Antibody Fv variants against a DUF1653 domain-containing protein

A histidine on a strand, with arginines close by, marked the modelled site on the target, a DUF1653 domain-containing protein from Eubacteriales. All structures and binding effects were predicted by computation, and none was measured experimentally.

Target sequence: MREVVVNRLYRHFKGNFYYVKDVAQHTETGEMMVVYQAMYGGYGTFVRPVDMFLEEVDPEREDNVTGQKYRFELYEK

Starting Fv: VH: QVQLVQSGAEVKKPGASVKVSCKAFGYTFTLHRIHWVRQAPGQGLEWVGWINPKKDITRYAQKFQGRVTMTRDTSISTAYMELSRLRSDDTAVYYCARLPDNPENTALAYWGQGTMVTVSS VL: DIQMTQSPSSVSASVGDRVTIACQASQSVDDELNWYQQRPGKAPQLLIYKADNLQSGVPSRFSGSGSGTDFTLTINSLQPEDFATYYCQQFEYEPRTFGGGTKLEIK

Folding the sequences together gives this model.
Amino acid sequence: MREVVVNRLYRHFKGNFYYVKDVAQHTETGEMMVVYQAMYGGYGTFVRPVDMFLEEVDPEREDNVTGQKYRFELYEK
Amino acid sequence: QVQLVQSGAEVKKPGASVKVSCKAFGYTFTLHRIHWVRQAPGQGLEWVGWINPKKDITRYAQKFQGRVTMTRDTSISTAYMELSRLRSDDTAVYYCARLPDNPENTALAYWGQGTMVTVSS
Amino acid sequence: DIQMTQSPSSVSASVGDRVTIACQASQSVDDELNWYQQRPGKAPQLLIYKADNLQSGVPSRFSGSGSGTDFTLTINSLQPEDFATYYCQQFEYEPRTFGGGTKLEIK
């Protein structure tokens, strides 16, 4: 399983970019959460469990427009 | 205009199978997946699966894996959903549906009229 | 699977009222939240896609808002044809999952 790299851009499989700000523990559930910000629209900040952030996407998914293997892929210059 | 027309209502006994058809009009059938969604009487909507008619590739919701088979006949622009080993809680209206042409819109924009499947002894 | 919780399960309202329906996802679905209207005996009809985009042909009295886990459908100036059941649905994660529905009834 990949590890989350903080302070980096990730590309969602639908093509939009998100900035990973941190990985934090949810104090009530104990889950490790990725804190990330949309780089479009209102620039909203979201959280998602690490395992869900890192999971693979079905290559046959109708809306996988980038063709990438991962739901969020680390963007390399 | 895009239209999905489904086969008529079915009454089945427990243990039987049912095969529902969905005929597509107004677009090139092979260019879009056909989704299947069911709704038990008085209940909400439940996604069953989809078929890619060009590649003949299917994906099913896990609760239906092993009981559902989706097929198509591209010569008549028709998709099929077959559900086997029927039980009373499979009683539902079964819809076929399709995404719009706009790639940014992944919602189910086009729906068939629904096919009532009743499973009773 | 992503659990979608709608509230309220039903609401009574009068023509001309403003009605708000909530939908909550068990995990973030970013903006990948759709709203459907279903009239009795009919197939669902798409109202809103990607949280706040009005589907073509849908009256402007419908609007959507929200992102992440919390979403709202608003109907301004309720009309007689709006008495129906409303469903939210996410597709950030497979499988597509729907909320339990909100039935809107005439008072």

The prefixes H: and L: denote the antibody's heavy and light chains, and target residues have no prefix. Numbering is sequential along each chain. Each mutant was made from and compared with the reference, the best design up to that point.

At the start, L:E92 in CDR-L3 hydrogen-bonded to that histidine, H12, and formed salt bridges with R48 and R71. In CDR-L1, L:D30 paired with R48 and L:E32 with K14. The heavy chain faced an acidic loop containing D58, E60, E62 and D63.

The first mutant, H:R33H/L:E92Q, decreased predicted affinity. H:R33 in CDR-H1 had formed a salt bridge with E60, so both mutations replaced a paired charge with a largely neutral side chain. The mutant could not be placed reliably on the target, and this comparison could not apportion the loss between the two.

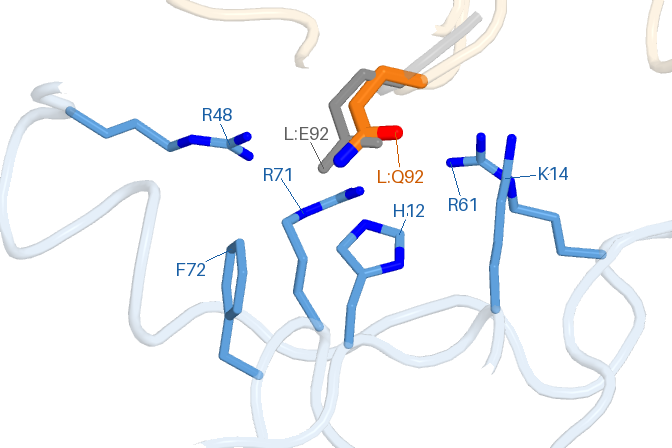
L:E92Q is overlaid on the reference pose near H12, R48 and R71, with the old side chain gray, the new one orange and target residues blue. Dashes in these pictures mark polar contacts in a single prediction; the discussion ignores those that don't recur across predictions.

H:R33H alone increased predicted affinity and became the reference. Arginine had bonded to both the side chain and backbone of E60, whereas histidine lay against E62 and hydrogen-bonded to it through its own backbone. L:E94 gained a salt bridge with R61, although H:H35 lost its bond to E62. The compact ring may have let the acidic loop settle more favorably. The result also implicated L:E92Q in the preceding loss.

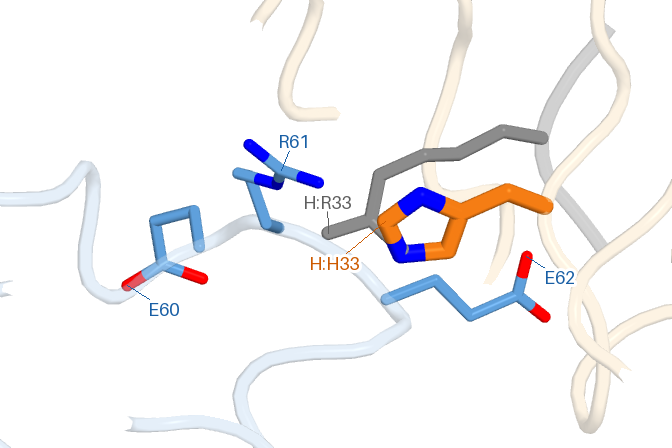
H:R33H is shown beside E60, R61 and E62.

With H:T106S, predicted affinity was essentially unchanged, and the reference was retained. Threonine at this CDR-H3 position had rested against D63. Serine kept that contact and added hydrogen bonds to D63 and K14, which perhaps did little more than replace bonds to water.

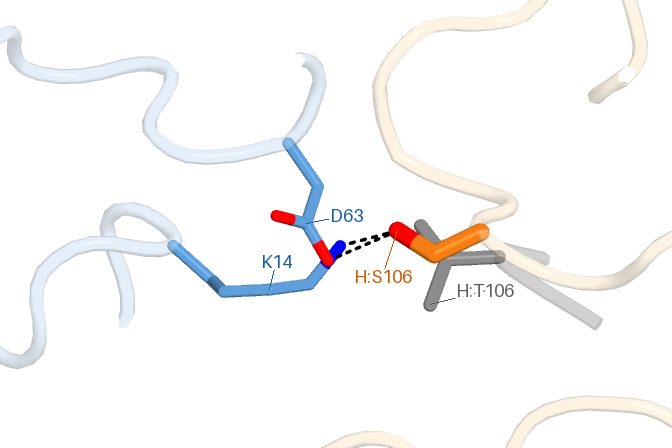
H:T106S is shown with K14 and D63.

H:H33V caused a large decrease in predicted affinity. The histidine's contacts with E62 gave way to a complex too uncertain to interpret. Valine branches close to the backbone and has no polar group, so it probably suited this acidic loop less well than either histidine or arginine.

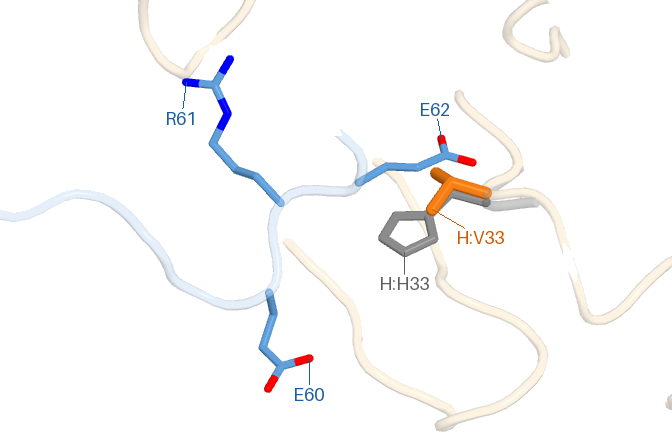
H:H33V is overlaid on the reference pose beside E60, R61 and E62.

L:V29L left predicted affinity about the same and was not kept. Neither side chain at this CDR-L1 position touched the target consistently. Elsewhere, H:H32 gained a hydrogen bond to E62, while L:Y93 lost its packing against R48.

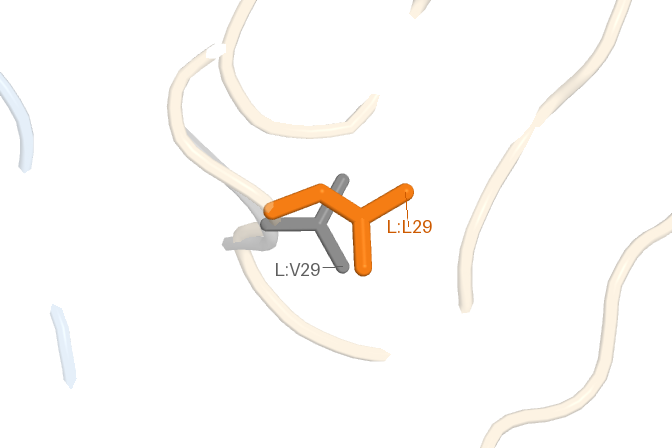
L:V29L is shown with no target residue near enough to be drawn.

Predicted affinity held steady with L:D31L, which was also set aside. Aspartate had hydrogen-bonded to Y40, and leucine lay against the same residue instead. Tyrosine offers both a hydroxyl and an aromatic face, so one kind of contact may have compensated for the other.

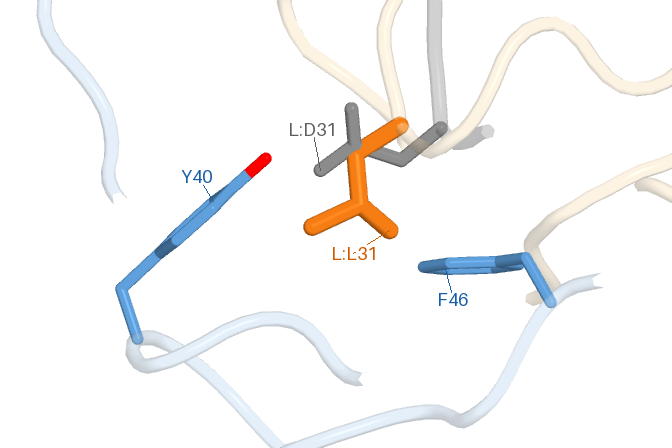
L:D31L is shown near Y40 and F46.

The double mutant H:T106I/L:E32L made no appreciable difference to predicted affinity and was not retained. The new side chains still touched D63 and K14, respectively, but the salt bridge to K14 disappeared, as did a backbone hydrogen bond from L:F91 to that lysine. The bridge therefore seemed dispensable, unless the isoleucine masked its loss.

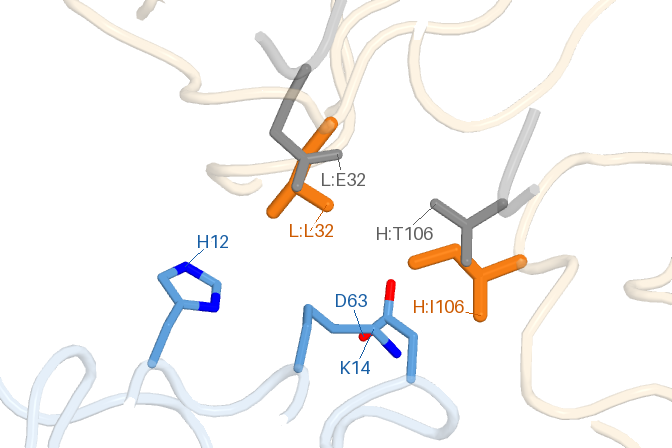
H:T106I/L:E32L is shown with H12, K14 and D63.

H:L31D/H:T106S increased predicted affinity, and both mutations were carried forward. Serine added a hydrogen bond to D63, while aspartate in CDR-H1 only grazed E62, as leucine had. Because H:T106S alone had been neutral, the gain appeared to require H:L31D, by itself or in combination. The contacts did not reveal why.

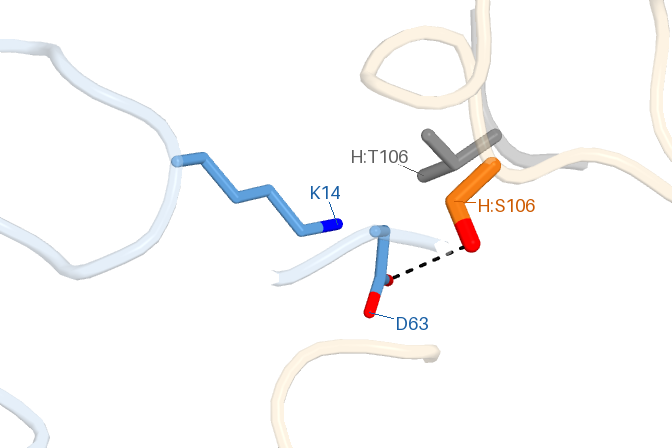
H:T106S, one mutation of the pair, is shown with K14 and D63.

For H:P103I, predicted affinity stayed level with the reference, so proline remained. Isoleucine preserved this CDR-H3 position's contact with E62 and also reached V65, but the added nonpolar contact brought no evident benefit.

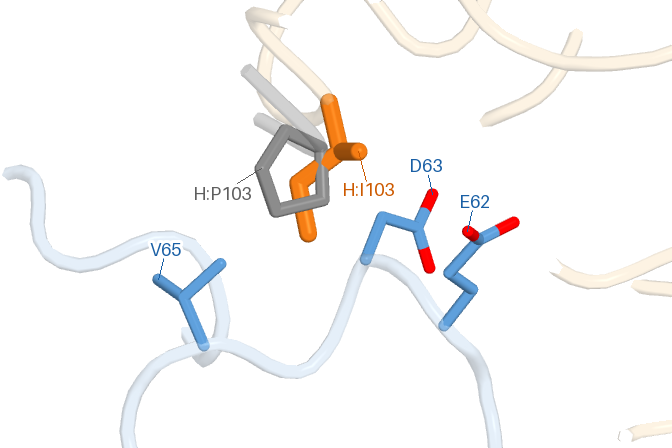
H:P103I is shown alongside E62, D63 and V65.

Predicted affinity increased with L:E32S, which became the new reference. The glutamate's salt bridge to K14 was replaced by a hydrogen bond from serine, and K14 now paired with L:E92. A small, neutral, polar residue may have eased crowding among the light chain's acids while still giving the lysine a bonding partner, which the earlier leucine could not provide.

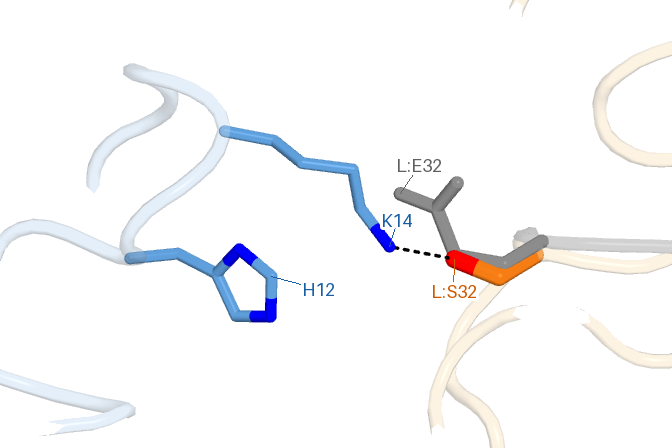
L:E32S is shown next to H12 and K14.

L:E92Y sharply decreased predicted affinity. Glutamate had hydrogen-bonded to H12 and formed salt bridges with K14, R48 and R71, and no dependable binding geometry emerged with tyrosine. A bulky, uncharged ring was presumably a poor match for this basic cluster. Since the similarly sized glutamine had also been unfavorable, the negative charge itself was likely important.

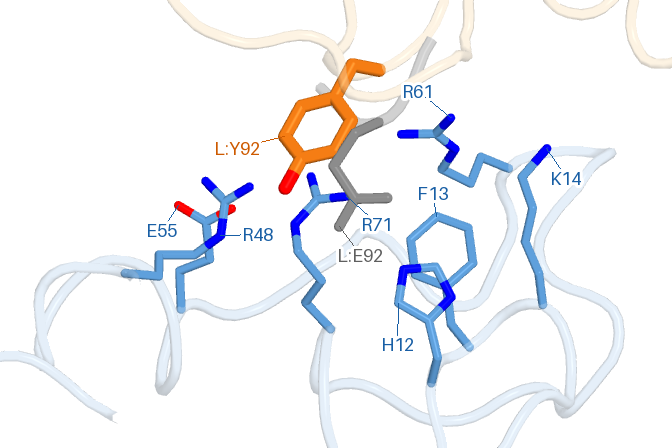
L:E92Y is overlaid on the reference pose among H12, K14, R48, R61 and R71.

L:F91D produced an increase in predicted affinity and was adopted. Phenylalanine in CDR-L3 had leaned against K14. Aspartate formed a salt bridge and a backbone hydrogen bond with that lysine and preserved the backbone bond to R61, while L:E92 gave up its own bridge to K14. Providing the lysine with a separate acidic partner apparently outweighed the cost of approaching the negative charge of D63.

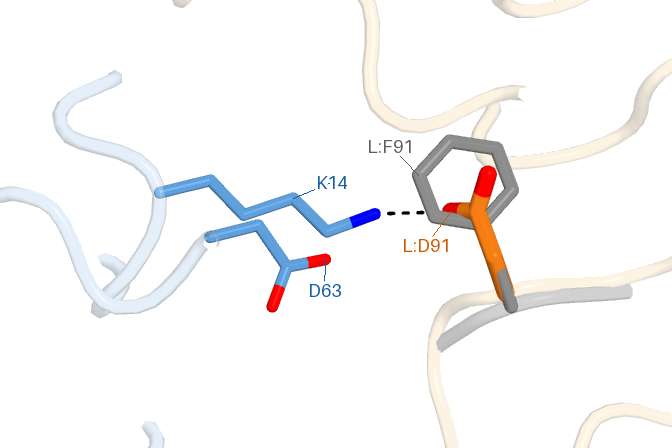
L:F91D is shown with K14 and D63.

H:S106H had little effect on predicted affinity and was not carried forward. Histidine made contact with both K14 and D63 but lacked the serine's hydrogen bond to D63, suggesting a roughly even trade of polar bonding for surface contact.

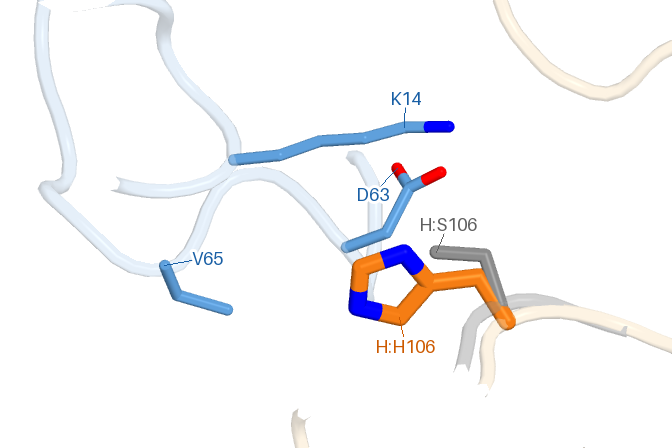
H:S106H is shown near K14, D63 and V65.

After H:D31K/H:I57V, predicted affinity was much as before, and the reference stood. Lysine, like aspartate, only brushed E62, and valine in CDR-H2 maintained the isoleucine's contact with E60. Tolerance of this charge reversal argued against a specific need for an acid at heavy-chain position 31. The earlier gain may instead have involved replacing leucine with a polar residue.

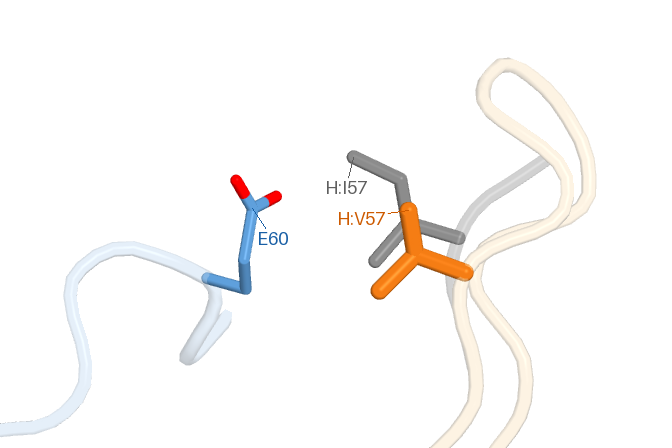
H:I57V, one mutation of the pair, is shown beside E60.

H:E104G was neutral for predicted affinity and was not kept. This CDR-H3 glutamate had made only marginal contact with N16, and glycine made no lasting contact, consistent with a position at the edge of the interface.

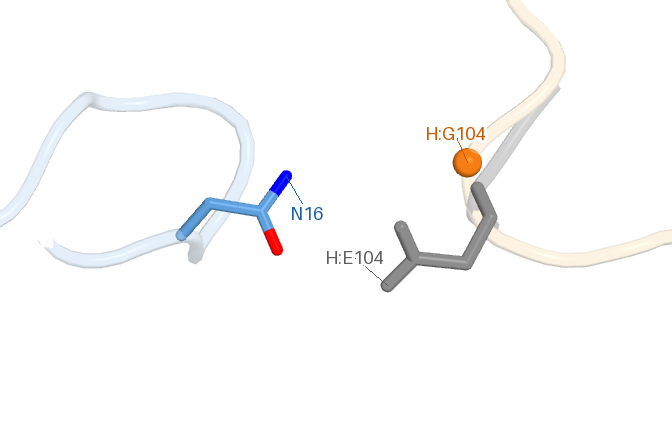
H:E104G is shown with N16.

A decrease in predicted affinity followed L:D30L/L:E94D. Leucine lay against Y36 and F46, but the aspartate's hydrogen bond to Y36 and salt bridge with R48 were gone. The shorter L:D94 still paired with R61, though it no longer packed against it, and L:R96 came close to that like-charged arginine. L:E92 also lost its bridge to R48, and L:Y93 its contact with M52. Depriving R48 of its acidic partners was a plausible cause, but neither mutation was tested alone.

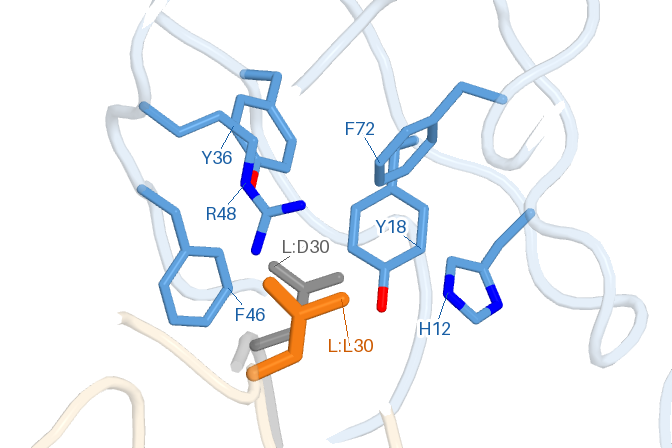
L:D30L, one mutation of the pair, is shown among Y18, Y36, F46 and R48.

H:S106N gave about the same predicted affinity as the reference, which kept its serine. Asparagine stayed against D63 without the hydrogen bond, and L:S28 gained a bond to Y36. As with histidine, the bond to D63 appeared optional.

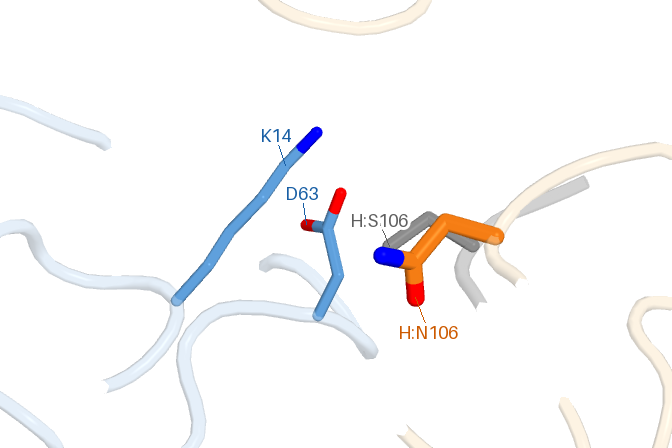
H:S106N is shown next to K14 and D63.

The best design overall was H:L31D/H:R33H/H:T106S/L:E32S/L:F91D. It showed a large increase in predicted affinity over the start, and its interface was modelled with confidence.

Final Fv: VH: QVQLVQSGAEVKKPGASVKVSCKAFGYTFTDHHIHWVRQAPGQGLEWVGWINPKKDITRYAQKFQGRVTMTRDTSISTAYMELSRLRSDDTAVYYCARLPDNPENSALAYWGQGTMVTVSS VL: DIQMTQSPSSVSASVGDRVTIACQASQSVDDSLNWYQQRPGKAPQLLIYKADNLQSGVPSRFSGSGSGTDFTLTINSLQPEDFATYYCQQDEYEPRTFGGGTKLEIK

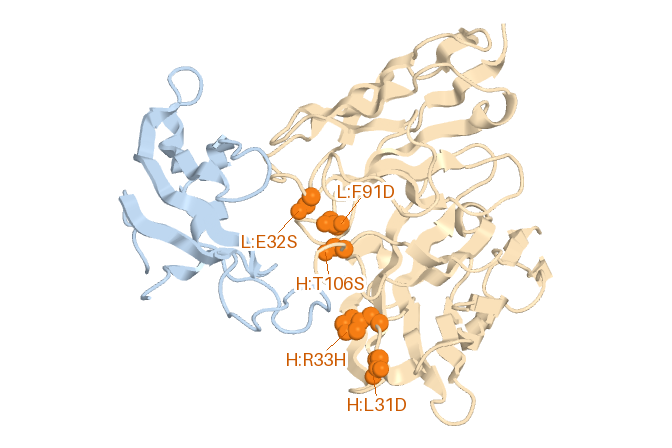
The whole final complex is shown with the target pale blue, the binder pale orange and the side chains that differ from the start as orange spheres.

Overall, the predictions favored an acidic light chain facing the target's basic residues. The clearest preference was for glutamate at L:92, against H12, R48 and R71. K14 was best served by aspartate at L:91 with a small polar serine at L:32, while L:D30 and L:E94 supplied partners for R48 and R61. On the acidic loop, the predictions favored histidine at H:33 against E62. H:K55 and H:R59 paired with E60 and D58, and H:W50 and L:Y93 added aromatic packing, although these positions were never varied.

The tested substitutions at H:103, H:104, H:106, L:29 and L:31 were tolerated, and extra contacts there did not by themselves increase predicted affinity. The changes to avoid, on these predictions, were glutamine or tyrosine at L:92, valine at H:33, and removal of the acid at L:30 together with shortening of the one at L:94.